# A minibinder and its variants against an SseB domain protein

A tyrosine in a loop of the target lay against the first helix of the starting minibinder, its ring offering a flat nonpolar face and a polar tip. The target was an SseB protein N-terminal domain-containing protein from Methanobrevibacter, and the binder was 64 residues long. All structures and binding outcomes described here were computed, and none was measured.

Target sequence: MKIEEVKHPELKNNINMIYMHGENQNNEAIEKTENEIKEYIKDKEFIISIEDSKPVKIPYANDGEYLVPIFTDAQEYEIGMQYFSFNVMDENKEYIIEKLDYFKKLKEDPNFLGYIVNIARVSYIINISLL

Starting binder: QRRLSKEEGEIEILAKIFNDQLIQKYGPKQLPRIDKAVDEVREILKSGKGVTFEDAIEIFKSFN

In silico complex, binder last:
């Protein structure tokens, strides 16, 4: 699968819906939309940043805890690499295109908090509870 | 001329994550209050401490 073939317009729309539900303080609708995201991500390929065959880890929350960046399409990947510390790692520019369960062993690590989608633009966190 | 230092870049990445998380929870109309909360989060991160989303929510609530 080529990076140009990875596209997730439905996920991007669902993330936008979460912003709208937050504006309305509609926590029930947020939960419903997150359940739709949970079902959507089960069998879809994403662009996943790697380094030395391991997922890239963004420190978050408490010491040792981290998120793993994923991207919905090639444009979001390039924006992410340019905007954040991935530019320092861009000399490497390593990625894979896989389903999230390719790294299912991360769920055994108590420091793994989930995935972060399109970190340079929307930074939506798929919490481990949705996996 | 130059990129942020590694420390400055890491703090800004985290600040952006918290900014976007608060917008997702409270909506973009709350941006002025969210900006204040994120500025506080930046100060905590500069001190070398971790910040959870629950911490960010408490900071946001403190600004009424």
């Amino acid at each position: 699968m080529k990076i140009e073939e990875v596209k997730h317009p439905e996920l991007k729309n669902n993330i936008n819906m979460i912003y709208m539900h937050g504006e309305n303080q509609n926590n029930e609708a947020i939960e419903k939309t997150e359940n739709e995201i949970k079902e959507y991500i089960k069998d879809k390929e994403f662009i996943i940043s790697i380094e030395d065959s391991k997922p890239v880890k963004i420190p978050y929350a408490n010491d040792g805890e981290y998120l793993v960046p994923i991207f919905t399409d090639a444009q979001e990947y390039e924006i992410g690499m340019q905007y954040f510390s991935f530019n320092v790692m861009d000399e490497n520019k390593e990625y894979i295109i896989e389903k999230l369960d390719y790294f299912k062993k991360l769920k055994e690590d108590p420091n793994f908090l989930g995935y972060i989608v399109n970190i340079a633009r929307v930074s939506y966190i798929i919490n481990i509870s949705l996996l | 001329q130059r990129r942020l230092s590694k420390e400055e870049g890491e703090i800004e990445i985290l600040a952006k994550i918290f900014n976007d998380q608060l917008i997702q929870k409270y909506g973009p109309k709350q941006l002025p209050r969210i900006d204040k909360a994120v500025d506080e989060v930046r100060e905590i991160l500069k001190s070398g401490k971790g910040v959870t989303f629950e911490d960010a929510i408490e900071i946001f609530k403190s600004f009424n």

The tyrosine, target Y60, met binder L14, I17 and F18. On the same helix, binder K16, D20 and Q24 made hydrogen bonds along target residues 120 to 123, and in the following loop binder K29 paired with target E23. Each round tested a variant of the running best.

## 1. Position 24

With Q to M at position 24, the binder was predicted to bind about as before. Methionine kept the packing against target Y19 and Y124, but gave up contact with target I18 and replaced a hydrogen bond to the target V122 backbone with simple packing. The exchange appeared roughly even, and glutamine stayed.

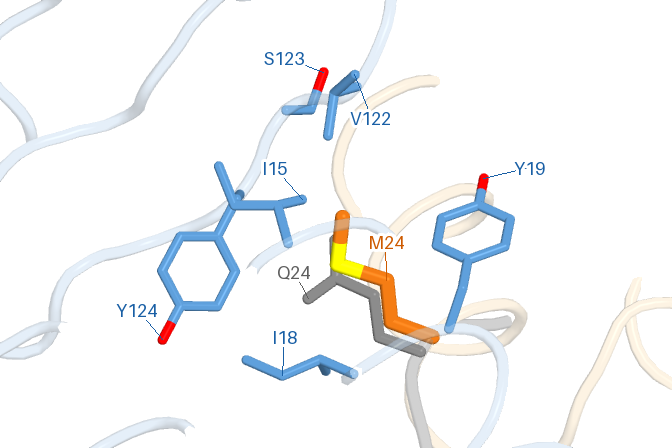
Q to M at position 24 beside target Y19, V122 and Y124, with the old side chain gray, the new one orange and target residues blue. In every panel, a dashed line is a polar contact in that particular model; a bond that most other predictions lack is treated as absent in the text.

## 2. Positions 12 and 16

Between the running best and a variant with E to F at position 12 and K to L at position 16, the better predicted binder was the running best. Binder E12 had made no lasting contact, whereas K16 had lain against target Y83 and hydrogen-bonded to the backbone of target A120 and R121. The variant could not be placed reliably and was dropped. Losing the lysine's amine was a plausible cause, though the mutations were not separated.

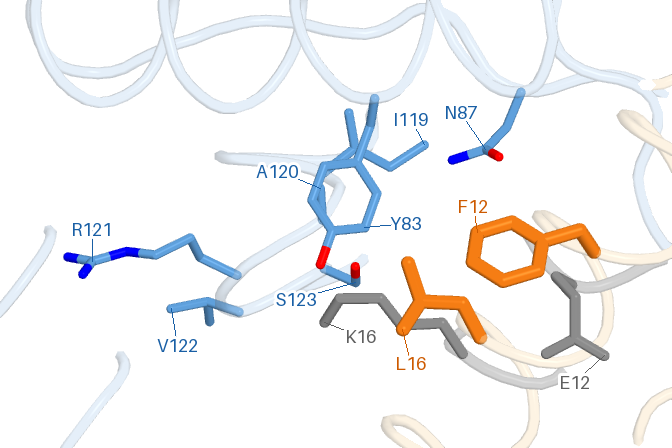
E to F at position 12 and K to L at position 16, with target Y83, N87, A120 and R121.

## 3. Position 29

The next mutation, K to R at position 29, neither raised nor lowered predicted affinity appreciably. Arginine, also positively charged, preserved this loop residue's salt bridge, packing and main-chain hydrogen bond with target E23. Lysine was retained.

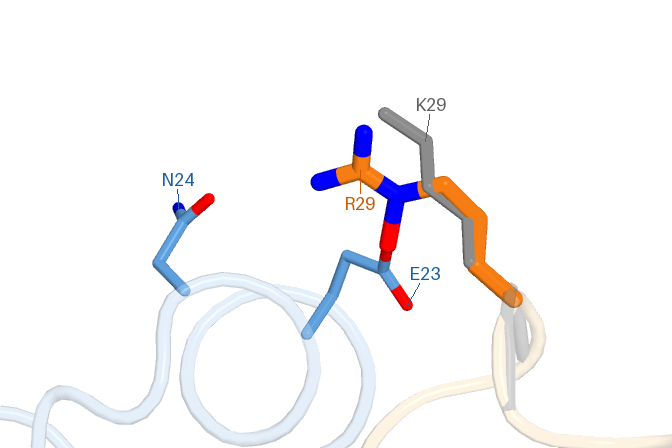
K to R at position 29, with target E23 and N24.

## 4. Position 25

The binder was changed by K to L at position 25, and modelled binding was impaired. Binder K25 had reached target Q25 through its own backbone, which leucine could in principle also do. The contacts therefore did not explain why the variant lacked a dependable placement. It was set aside.

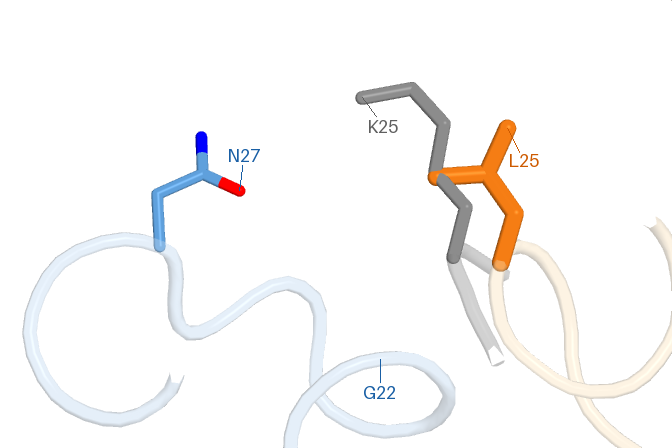
K to L at position 25, with target G22 and N27.

## 5. Positions 5 and 18

Relative to the running best, S to T at position 5 with F to I at position 18 was predicted to favor complex formation. Neither residue at loop position 5 engaged the target steadily. Binder F18 had rested on target Y60, which the smaller isoleucine only grazed, and binder L14 shifted from that tyrosine to target P59. These contacts offered no clear reason for the gain. Both mutations were carried forward.

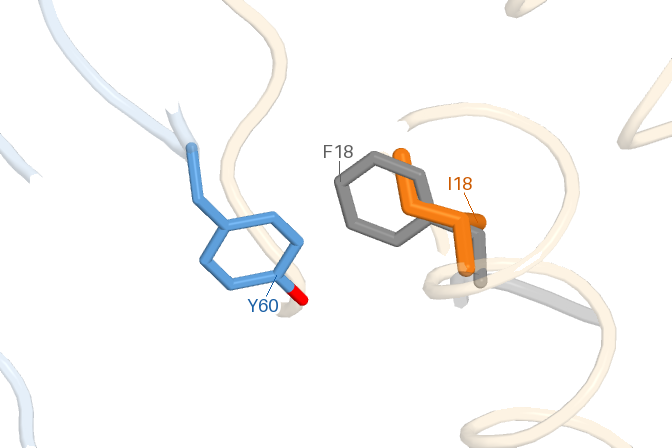
F to I at position 18, beside target Y60.

## 6. Position 24 again

Given Q to M at position 24, the updated binder was expected to bind much as it already did. Here glutamine had hydrogen-bonded to target Y19 and the backbone of target V122 and S123. Methionine lay against target I18, Y19 and Y124, its nonpolar packing perhaps making up for those bonds. Glutamine again stayed.

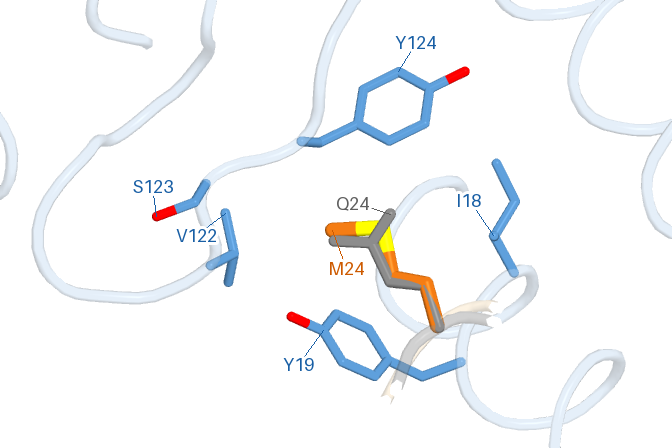
Q to M at position 24, with target I18, Y19, V122, S123 and Y124.

## 7. Position 3

Of the running best and the variant with R to K at position 3, the variant was the better predicted binder. Neither loop side chain held a contact with the target. Binder Q1 gained packing against target F86 while binder L14 lost its packing on target P59, leaving the cause uncertain. Lysine was adopted.

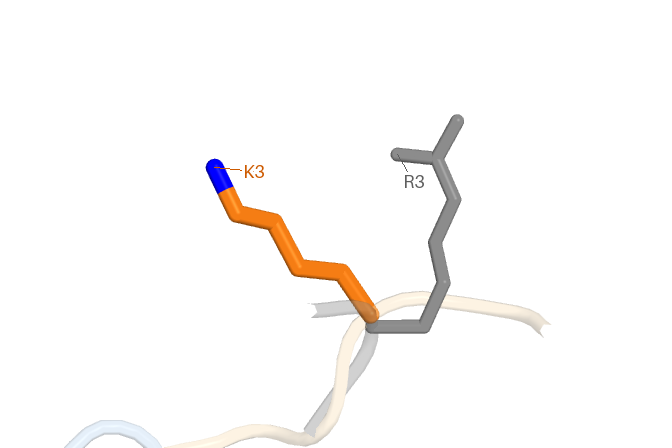
R to K at position 3, with no target residue near enough to be drawn.

## 8. Positions 6 and 14

Together, K to M at position 6 and L to Q at position 14 raised predicted affinity. Position 6 merely brushed target V88 before and after. Binder L14 had only skimmed target P59, but glutamine settled against both P59 and Y60. Binder I13 also gained target F84, and binder K16 gained packing on target A120 and a hydrogen bond to the target I119 backbone. The helix may have seated better, although neither mutation could be credited alone. Both were kept.

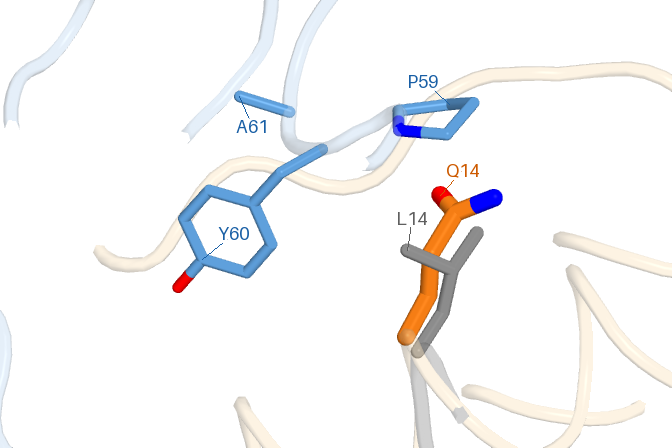
L to Q at position 14, with target P59, Y60 and A61.

## 9. Positions 17 and 20

The binder was changed by I to G at position 17 and D to E at position 20, and a severe impairment of predicted binding followed. Binder I17 had nestled among target Y60, L67, I116 and I119, while binder D20 had hydrogen-bonded to target S123. No trustworthy arrangement emerged for the variant, which was discarded. Glycine removes the nonpolar side chain and tends to loosen helices, and the longer glutamate might also have fitted poorly.

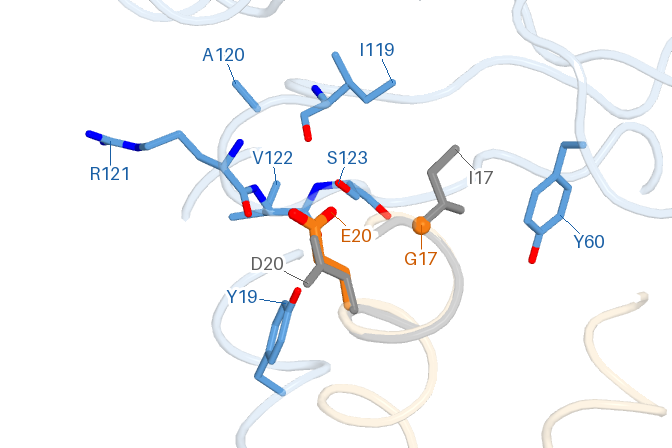
I to G at position 17 and D to E at position 20, laid onto the earlier design's pose near target Y60, I119 and S123.

## 10. Positions 14 and 16

In the predictions, Q to I at position 14 with K to V at position 16 strongly disfavored complex formation. Isoleucine preserved the contacts with target P59 and Y60. Valine, however, scarcely reached target Y83 and S123, and lost the lysine's hydrogen bonds to target S123 and the I119 and R121 backbone. As in round 2, this suggested a need for a long hydrogen-bond donor at position 16, without isolating it. The running best stood.

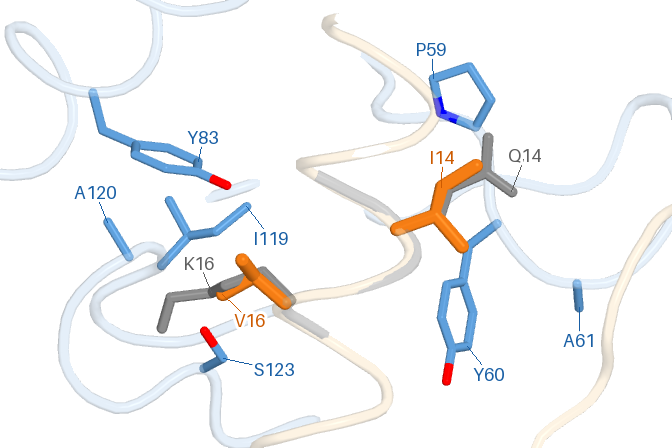
Q to I at position 14 and K to V at position 16, with target P59, Y60, Y83, I119 and S123.

## 11. Positions 12 and 20

Carrying E to L at position 12 and D to N at position 20, the binder was predicted to bind less readily. Leucine packed against target N87, which glutamate had only brushed. Asparagine kept the bond to target S123 and added bonds to the target R121 and V122 backbone, but binder K16 and I17 both lost their hold on target I119. Local gains may have come at the neighbors' expense, and neither mutation was kept.

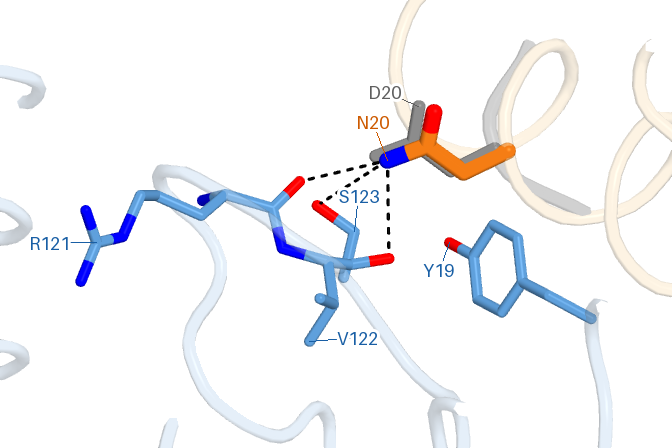
D to N at position 20, with target R121, V122 and S123.

## 12. Position 23

Between the running best and the variant with I to W at position 23, the predictions preferred the running best. Both side chains lay on target Y19, but with tryptophan the hydrogen bonds from binder K16 to target I119 and from the binder K29 backbone to target E23 disappeared. The bulky ring possibly nudged the binder out of position. Isoleucine remained.

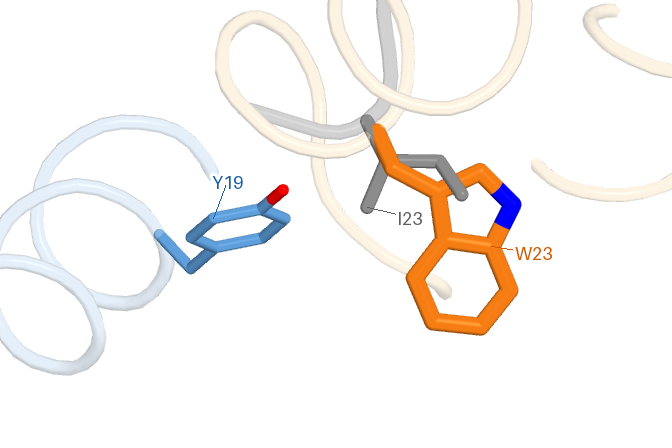
I to W at position 23, beside target Y19.

## 13. Positions 10 and 51

Pairing E to F at position 10 with V to A at position 51 lowered computed affinity. Phenylalanine packed against target P59 and V88, where glutamate had hardly reached P59, but binder Q14 lost contact with target Y60. Alanine preserved the main-chain bond to target A61. Either crowding by the ring or loss of valine's bulk could have been responsible, and the pair was dropped.

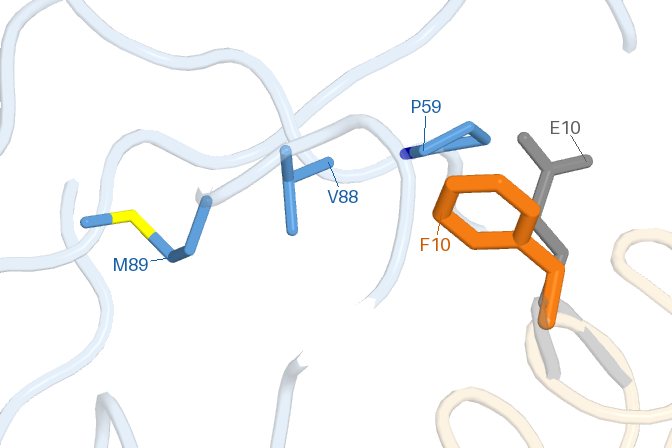
E to F at position 10, with target P59, V88 and M89.

## 14. Positions 6 and 20

The binder was changed by M to E at position 6 and D to N at position 20, and predicted binding suffered. Position 6 still only grazed target V88. Asparagine again added bonds to the target R121 and V122 backbone, and binder K16 and I17 again lost target I119. The repetition of round 11 pointed toward asparagine, although it was never tried alone. Neither mutation was adopted.

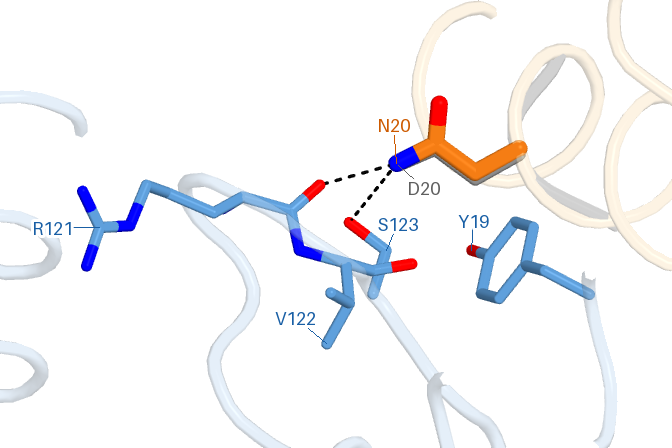
D to N at position 20, near target Y19, R121, V122 and S123.

## 15. Position 28

Relative to the running best, P to M at position 28 favored complex formation in the model. Proline had rested against target E23, whereas methionine hydrogen-bonded to it through the binder backbone. Proline lacks a backbone NH, so the benefit may have come from supplying that donor. Binder Q21 also gained a hydrogen bond to target Y60, and binder I17 reached target I125, although binder K29 lost its salt bridge. The mutation was kept.

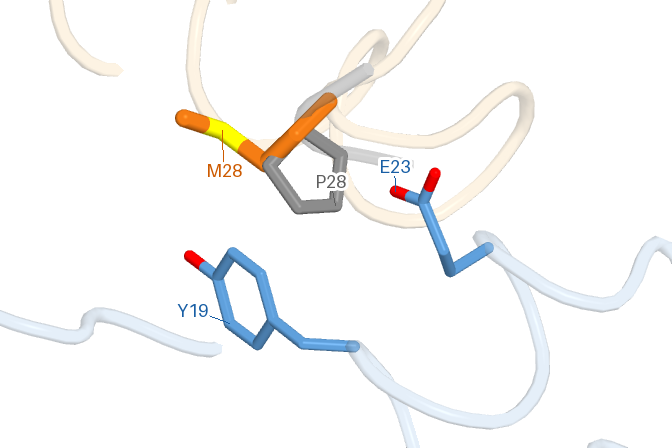
P to M at position 28, with target Y19 and E23.

## 16. Positions 17 and 23

With I to W at position 17 and I to F at position 23, the binder was predicted to bind far less readily. Binder I17 had fitted among target Y60, L67, I116, I119 and I125, and binder I23 had lain on target Y19. The variant found no convincing placement and was rejected. Tryptophan probably overfilled the nonpolar pocket, though phenylalanine may have contributed.

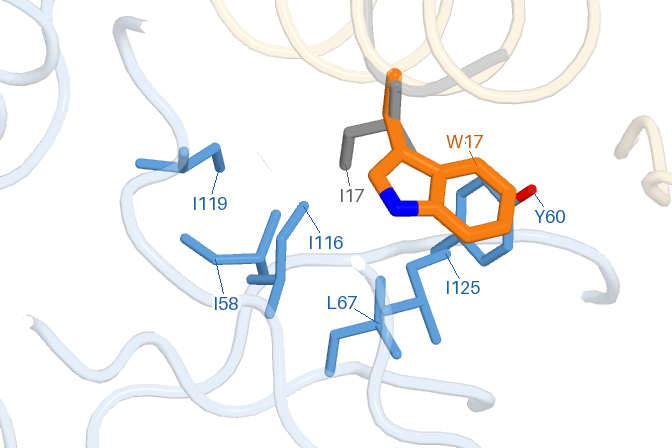
I to W at position 17, laid onto the earlier design's pose among target Y60, L67, I116, I119 and I125.

## The overall best design

The design from round 15 ranked best, with predicted binding far better than that of the start. It carried R to K at position 3, S to T at 5, K to M at 6, L to Q at 14, F to I at 18 and P to M at 28.

Final binder: QRKLTMEEGEIEIQAKIINDQLIQKYGMKQLPRIDKAVDEVREILKSGKGVTFEDAIEIFKSFN

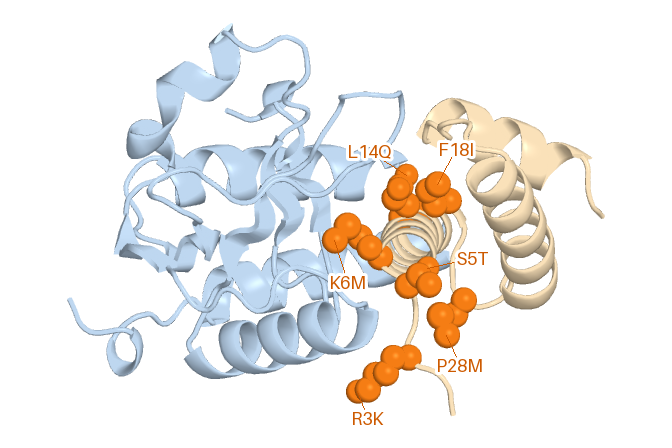
The whole final complex, with the target pale blue, the binder pale orange and side chains that differ from the start as orange spheres.

## What the predictions favored

The confidently modelled final interface combined nonpolar packing with hydrogen bonds. Binder I17 supplied a medium-sized aliphatic side chain to the pocket beside target Y60, while binder Q14, I18 and Q21 surrounded that tyrosine. Binder I13 covered target Y83, F84, N87 and M89. Along target residues 119 to 123, the predictions favored a long donor, lysine, at binder position 16 and aspartate at 20. Target Y19 was suited by isoleucine at binder position 23 and either glutamine or methionine at 24.

Binder backbone groups held target Q25 from position 25, target E23 from 28 and 29, and target A61 from 51. Either lysine or arginine served at 29.

Single mutations argued against tryptophan at binder position 23, leucine at 25 and proline at 28. Paired mutations argued, less directly, against glycine or tryptophan at 17, nonpolar residues at 16 and asparagine at 20. Added contacts did not reliably improve predicted binding when established ones were lost alongside them.